Phosphoribosyl-ATP pyrophosphatase is an enzyme of histidine biosynthesis, and our target is an archaeal version. The site is mostly helical, with a nonpolar patch bordered by charged residues and a short loop. The binder is a 63-residue, three-helix miniprotein. Every structure and outcome here is a model's prediction, and none is an experimental finding.

Target sequence: MAESVILEEVFRVLEDRRIHPREGSYVSGLMAKGLRGILEKVSEEAGELVEAAEFKGEGEVVHEAADLIFHVMVLLAYKQIPLEKVFRELKERRKPR

Starting binder: SEEEREIIRLLAELVDYQGNPDAALMKKLKAKAPAIERFLAESKSKSLFAAYFARQYKKAMSQ

Modelled complex:
Amino acid sequence: MAESVILEEVFRVLEDRRIHPREGSYVSGLMAKGLRGILEKVSEEAGELVEAAEFKGEGEVVHEAADLIFHVMVLLAYKQIPLEKVFRELKERRKPR
Amino acid sequence: SEEEREIIRLLAELVDYQGNPDAALMKKLKAKAPAIERFLAESKSKSLFAAYFARQYKKAMSQ
């Protein structure tokens, strides 16, 4: 299964949590804090990835990278930006300059 | 496949509960455990998110 398909299915769950907030949901709670709260979390996770890359092992780097990507997707879902637009942007960058 | 998409949705829900599923989600996870474990075993070396899911799944099943 392609990674993009995995990310799209995760993204659909995140969109559902925006539309149907649930008690106990981490994502629903983060979205309830608003854009600033989401942005602070993205920044925090980016810092954790940097720390893992500098001081920790491969397993921790993979975990923090996935966690950062997850929170970027929370941001996109919150702002109602289709994940497919990110994939389109990355596809355009594959072209030689 | 549709089965793999359902498994991914369950694992995404598990991530949303930070590996601490409620009773309803735990029931769904246990009902599909052989398929989930097969998906994770086949995907963990090929997908960054599959490795992430595996960590959350192990946490949930150890409770």
């Amino acid at each position: 299964m392609a990674e993009s398909v995995i990310l799209e299915e995760v993204f659909r769950v995140l969109e559902d949590r925006r539309i149907h907030p649930r008690e106990g949901s981490y994502v629903s709670g983060l979205m309830a804090k608003g854009l600033r709260g989401i942005l602070e979390k993205v920044s925090e996770e980016a810092g954790e990835l940097v720390e893992a890359a500098e001081f920790k092992g491969e397993g921790e780097v993979v975990h923090e990278a996935a966690d950062l990507i997850f929170h970027v997707m929370v941001l996109l879902a919150y702002k109602q930006i289709p994940l497919e637009k990110v994939f389109r942007e990355l596809k355009e960058r594959r072209k030689p300059r | 496949s549709e089965e793999e998409r359902e498994i991914i949705r369950l694992l995404a829900e598990l991530v949303d509960y930070q590996g601490n599923p409620d009773a309803a989600l735990m029931k769904k996870l246990k009902a599909k455990a052989p398929a989930i474990e097969r998906f994770l075993a086949e995907s963990k070396s090929k997908s960054l998110f599959a490795a992430y899911f595996a960590r959350q799944y192990k946490k949930a099943m150890s409770q």

The binder's first helix runs from target M1 past E9, V10 and V13 to R17 and the G24–Y26 loop. Its third helix lies against the nonpolar patch, which includes target I6, L7, V10, I69 and F70, and reaches H63 and D67. Each mutant is made from the best design so far and compared with it.

## Mutant 1

We begin with Y to T at position 17 and F to N at position 49. Binder Y17 rests on target G24 and S25. Binder F49 sits among target L7, V10, A66, I69, F70 and M73, and its backbone hydrogen-bonds to target E3.

The pair is disfavored by the calculation. T17 only grazes G24, while N49 hydrogen-bonds to E3 and touches I6. A small amide is probably a poor cover for a nonpolar patch, though either substitution could be responsible.

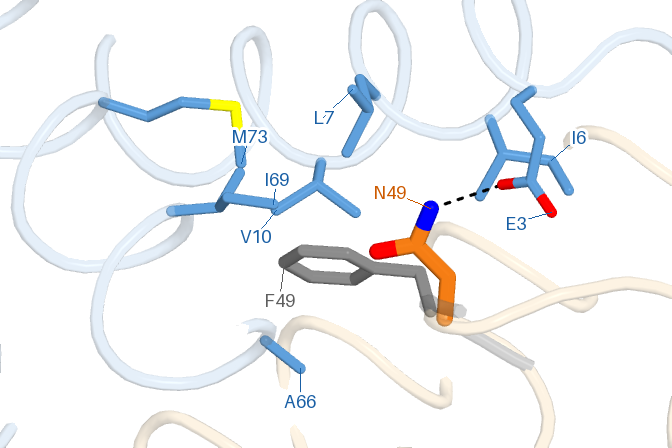
F to N at position 49, with the old side chain gray, the new one orange, and target residues including E3, I6 and L7 blue. Here and below, any dashes link polar atoms that lie close in one sampled model; some don't hold up in repeat predictions, and the text doesn't count them.

## Mutant 2

Next come I to T at position 8 and D to Y at position 16. Binder I8 contacts target M1, I6 and E9. Binder D16 forms a salt bridge with target R17 and hydrogen-bonds to S25 and the backbone of Y26 and V27.

The calculation disfavors this mutant. T8 loses I6. Y16 keeps the bond to S25 and gains one to the target R22 backbone, but gives up the salt bridge and the bonds to Y26 and V27. A bulky neutral ring seems unable to replace a compact carboxylate here.

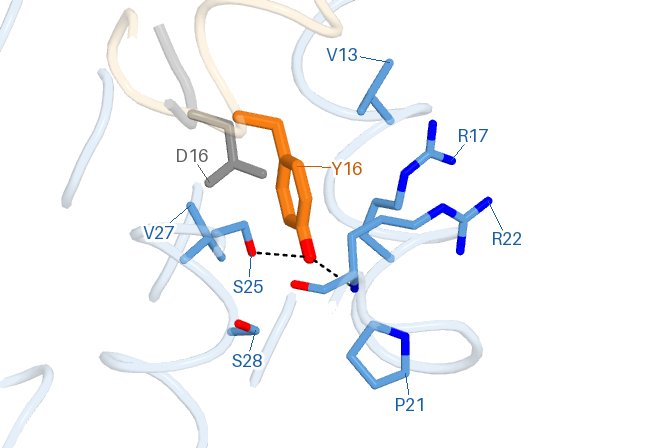
D to Y at position 16, with target R17, R22, S25 and V27.

## Mutant 3

This mutant has A to L at position 12 and F to W at position 49. Binder A12 faces target V10 and V13, and F49 occupies the nonpolar patch.

It is strongly disfavored. L12 finds no new partners, and W49 contacts I6, L7 and F70 but loses the backbone bond to E3. Binder R9 and F53 also lose their contacts with target V13 and V10, which suggests that the extra bulk pushes the surfaces apart.

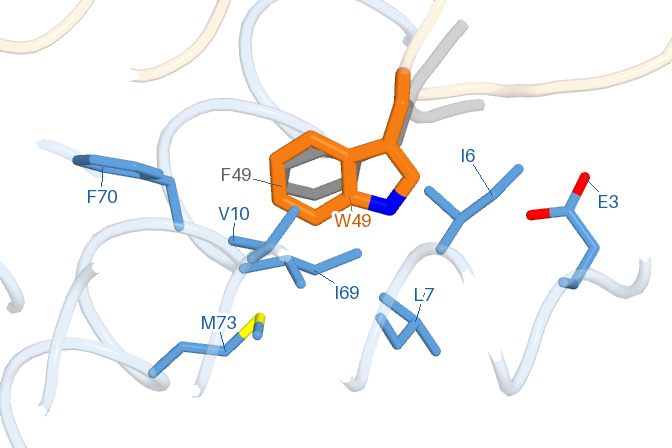
F to W at position 49, with target I6, L7 and F70.

## Mutant 4

Here we have R to K at position 5 and A to P at position 23. Binder R5 forms a salt bridge with target E9, while A23 has no lasting target contact.

The calculation is indifferent. K5 touches E9 without the salt bridge, and P23 stays clear of the target. That bridge may be dispensable, perhaps because binder R9 also pairs with E9.

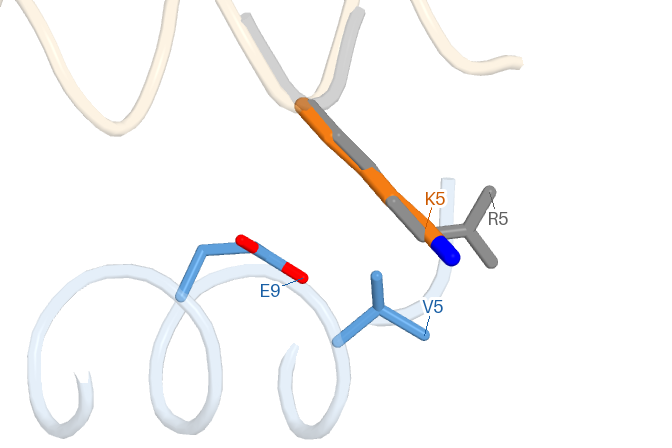
R to K at position 5, with target V5 and E9.

## Mutant 5

The substitutions are V to L at position 15 and R to E at position 55. Binder V15 touches target F70, and R55 lies against target H63.

The prediction hardly moves. L15 still meets F70, and E55 adds a hydrogen bond to H63. Histidine can donate or accept such bonds, which may be why either charge is tolerated beside it.

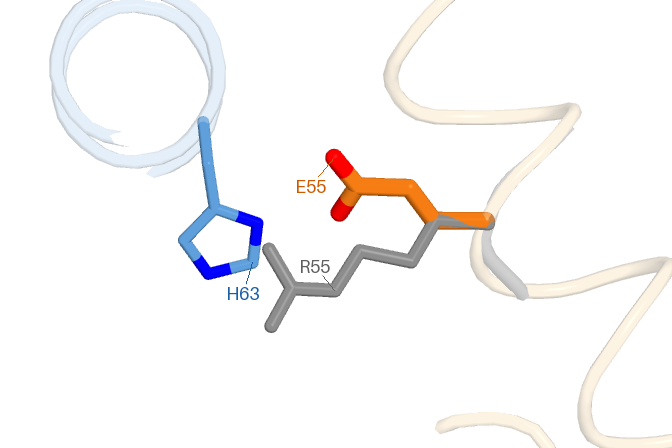
R to E at position 55, with target H63.

## Mutant 6

Consider L to F at position 48 alone. Binder L48 contacts target A65, A66 and I69.

This is neither favored nor disfavored. F48 keeps A66 and I69 and trades A65 for E3, while its neighbor F49 exchanges target I69 for I6. The ring appears to rearrange the packing without improving it.

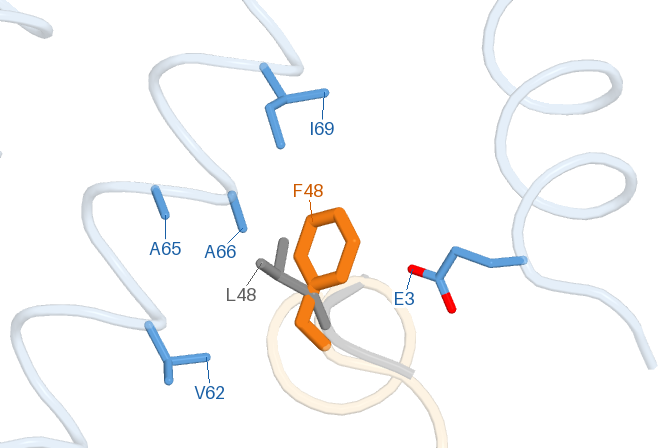
L to F at position 48, with target E3, A65, A66 and I69.

## Mutant 7

This mutant combines R to L at position 5, E to R at position 13, S to F at position 47 and L to H at position 48. Binder R5 pairs with target E9, and E13 brushes target V13 and R17. Binder S47 hydrogen-bonds to target E3, and L48 meets A65, A66 and I69.

The combination is disfavored by the calculation. L5 loses the salt bridge, and R13 brings a positive charge close to target R17. F47 spreads over target M1, A2, E3 and I6 but lacks the serine's hydrogen bond, and H48 keeps only a backbone bond to E3. Charge repulsion is one plausible cost among several.

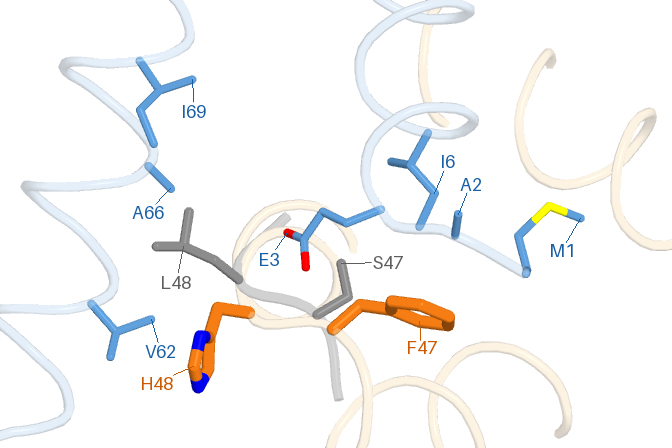
S to F at position 47 and L to H at position 48, with target M1, A2, E3 and I6.

## Mutant 8

Now take F to M at position 49 alone. The binder's phenylalanine reaches across the patch from target L7 and V10 to I69, F70 and M73.

The calculation favors it, and it becomes the best design so far. M49 keeps the backbone bond to E3, but its packing narrows to I6 and L7, so the contacts do not explain the gain. A flexible nonpolar chain may fit with less strain than a rigid ring.

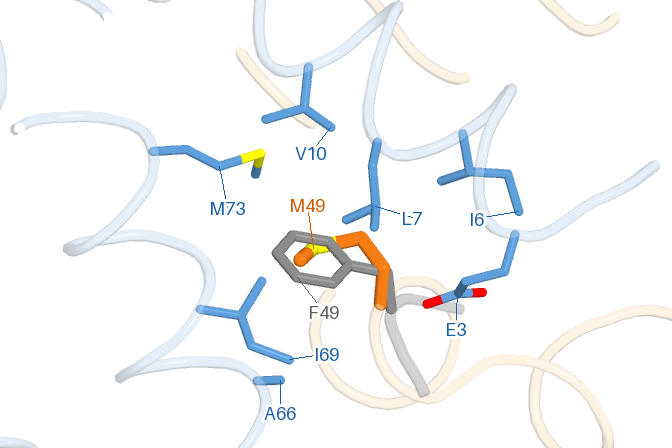
F to M at position 49, with target E3, I6 and L7.

## Mutant 9

With M49 in place, we try A to I at position 12, Y to T at position 17, L to A at position 48 and R to F at position 55. Binder A12 faces target V10 and V13, Y17 touches G24, and L48 meets A65, A66 and I69. Binder R55 lies on target H63 and now forms a salt bridge with E60.

This set is heavily disfavored. I12 gains no partners, T17 leaves the target, A48 makes only glancing contact, and F55 keeps H63 but loses the bridge. Both mutants with a larger residue at position 12 fare much worse, hinting at limited room, though neither isolates it.

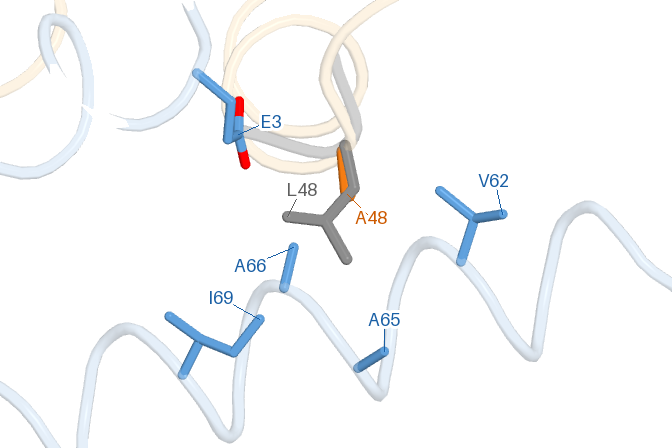
L to A at position 48, with target A65, A66 and I69.

## Mutant 10

The next pair is Y to Q at position 17 and S to Y at position 43. Binder Y17 touches target G24, and S43, in the second helix, has no stable target contact.

Favored by the calculation, this mutant is the new best design so far. Q17 merely skims G24, but Y43 lies against target M1 and hydrogen-bonds to its backbone. This new hold on the target's N-terminus is the likelier source of the gain, although the substitutions are not tested separately.

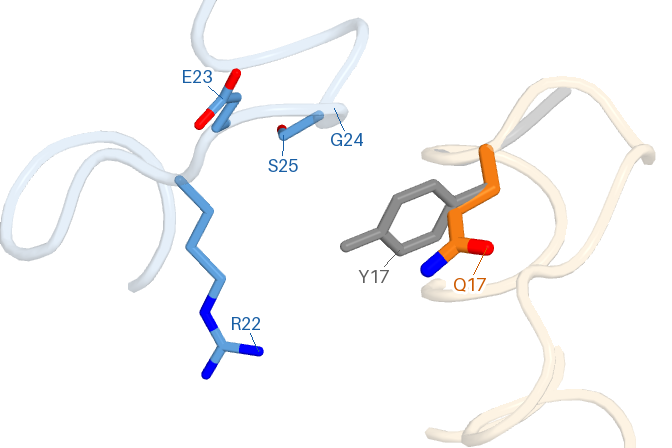
Y to Q at position 17, with target G24 and S25.

## Mutant 11

Keeping M49, Q17 and Y43, we make K to A at position 27 and L to A at position 48. Binder K27 is off the interface. L48 contacts target A65, A66 and I69, and its backbone bonds to E3.

The calculation shows no real preference. A27 stays away from the target, A48 only brushes E3, V62 and A66, and the backbone bonds from positions 48 and 49 to E3 disappear. The leucine apparently contributes little, so its loss probably does not account for mutant 9.

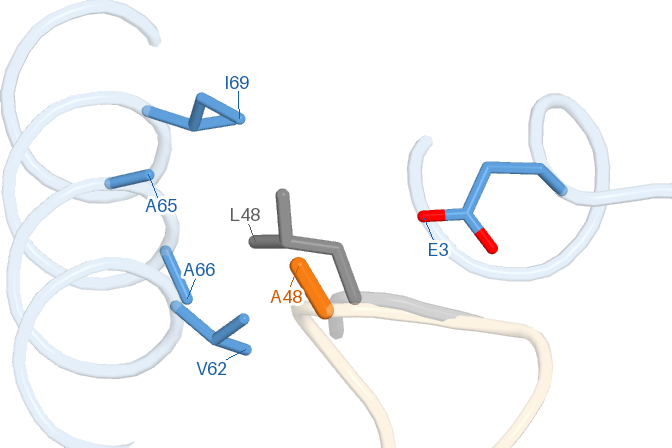
L to A at position 48, with target E3, V62 and A66.

## Mutant 12

This mutant carries only M to R at position 26. Binder M26, in the second helix, makes no persistent target contact.

The outcome is essentially unchanged. R26 makes none either, so its charge presumably has little influence on the interface.

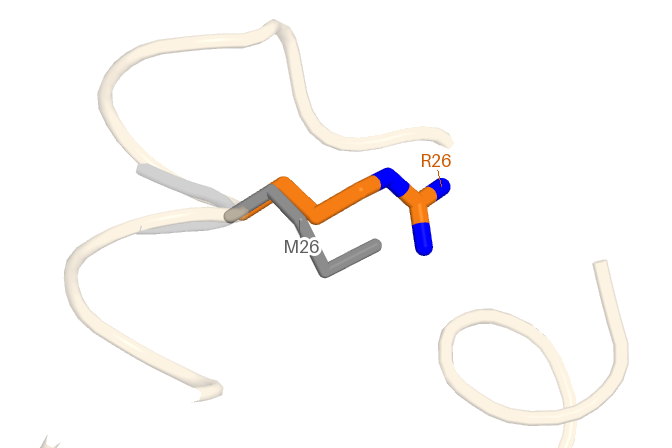
M to R at position 26, with no target residue close enough to draw.

## Mutant 13

Here the substitutions are I to A at position 8 and M to R at position 49. Binder I8 touches target M1, I6 and E9, and M49 touches I6 and L7.

The calculation strongly disfavors them and cannot place the binder reliably, so there are no new contacts to interpret. Trimming I8 would remove packing, and R49 would put a charge against the nonpolar patch. Either could be costly.

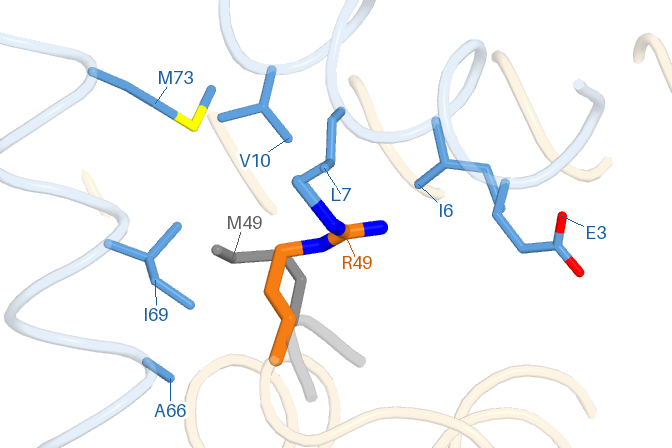
M to R at position 49, with target I6, L7 and V10.

## Mutant 14

We now combine R to M at position 5, E to D at position 13, D to E at position 16 and Y to L at position 43. Binder R5 pairs with target E9, and E13 grazes R17. Binder D16 bonds to target R17, S25, Y26 and V27, and Y43 holds M1.

This mutant is disfavored by a wide margin. M5 touches M1, V5 and E9 without a salt bridge, and L43 trades M1 for I6. D13 and E16 both pair with R17, but E16 loses the bonds to Y26. Those bonds may require aspartate's shorter reach, though the lost hold on M1 could matter as much.

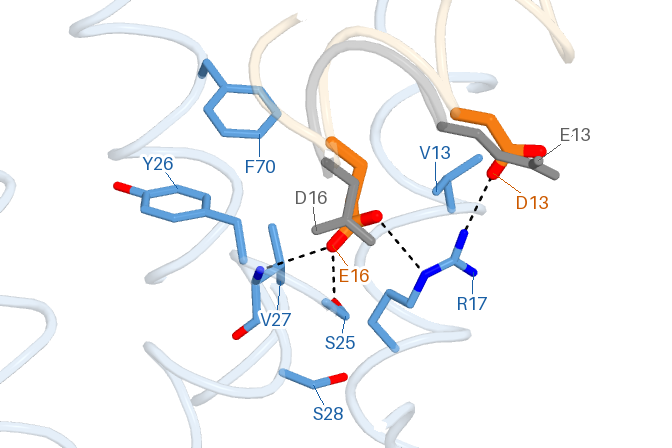
D to E at position 16 and E to D at position 13, with target R17, S25, Y26 and V27.

## Mutant 15

Next are A to P at position 23 and K to A at position 44. Neither binder residue has a lasting contact with the target.

The calculation rates the pair as neutral. Both replacements also stay off the interface, which likely explains the result.

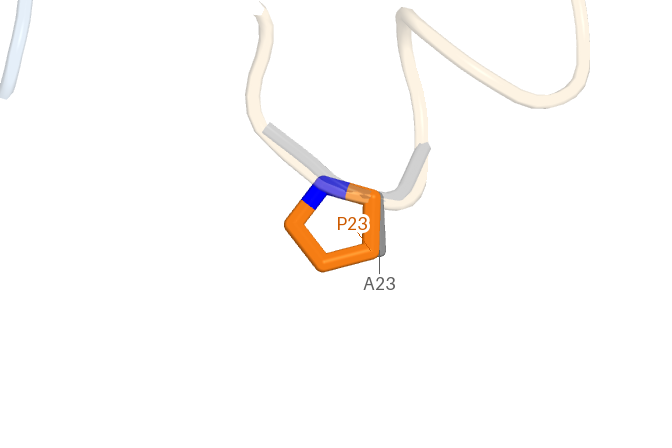
A to P at position 23, with no target residue near enough to draw.

## Mutant 16

This mutant has L to V at position 14, K to A at position 44, L to A at position 48 and F to L at position 53. Binder L14 and K44 are off the interface. L48 contacts target E3, A65, A66 and I69, and F53 touches V10.

It is favored by the calculation and becomes the best design so far. V14 and A44 remain clear of the target, A48 touches it only lightly, and L53 keeps V10. Binder M49 loses its backbone bond to E3 but gains V10 and F70, and binder F39 reaches M1. Smaller neighbors may let the methionine settle deeper, but no single substitution can take the credit.

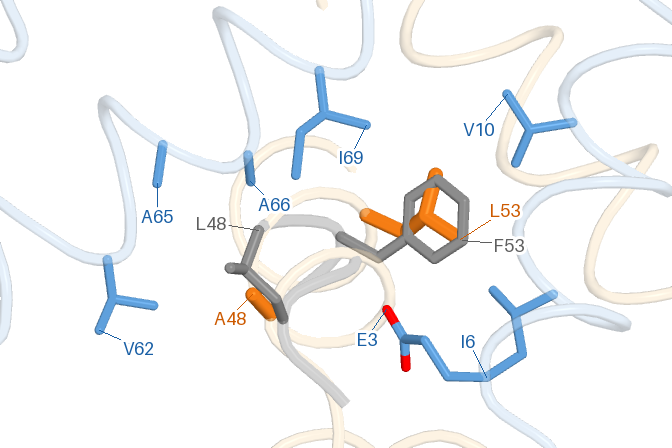
L to A at position 48 and F to L at position 53, with target V10, A66 and I69.

## What the target wants

Mutant 16 is the best design overall. It carries V14, Q17, Y43, A44, A48, M49 and L53, and the calculation strongly favors it over the start, with a confidently predicted interface.

Final binder: SEEEREIIRLLAEVVDQQGNPDAALMKKLKAKAPAIERFLAEYASKSAMAAYLARQYKKAMSQ

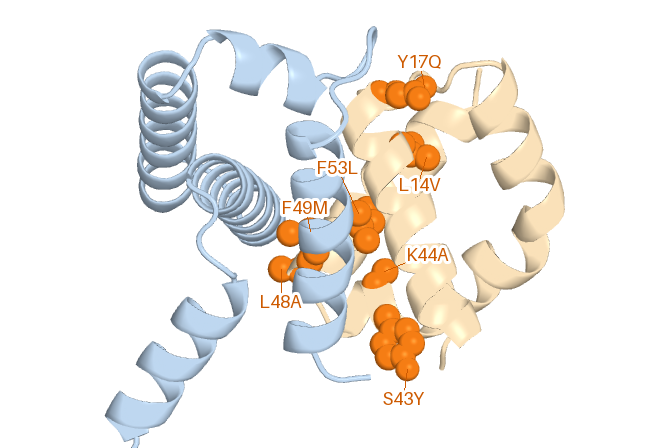
The final complex, with the target pale blue, the binder pale orange and the side chains that differ from the start as orange spheres.

The predictions favor a flexible nonpolar side chain at binder position 49, against target I6, L7, V10 and F70. Methionine over phenylalanine is the only gain isolated to one substitution. Nearby, position 48 tolerates several sizes, and leucine at 53 suffices to meet V10.

With less certainty, since substitutions come in groups, they favor aspartate at 16 for target R17 and S25–V27, isoleucine at 8 for I6, alanine at 12 facing V10 and V13, and tyrosine at 43 for M1. Binder Y52, which hydrogen-bonds to target D67, and R9, which pairs with E9, are never varied, so their importance is untested.

The features to avoid are those found in disfavored mutants: a polar, charged or very bulky residue at 49, a larger one at 12, a smaller one at 8, replacements for D16, and a positive charge at 13 beside target R17.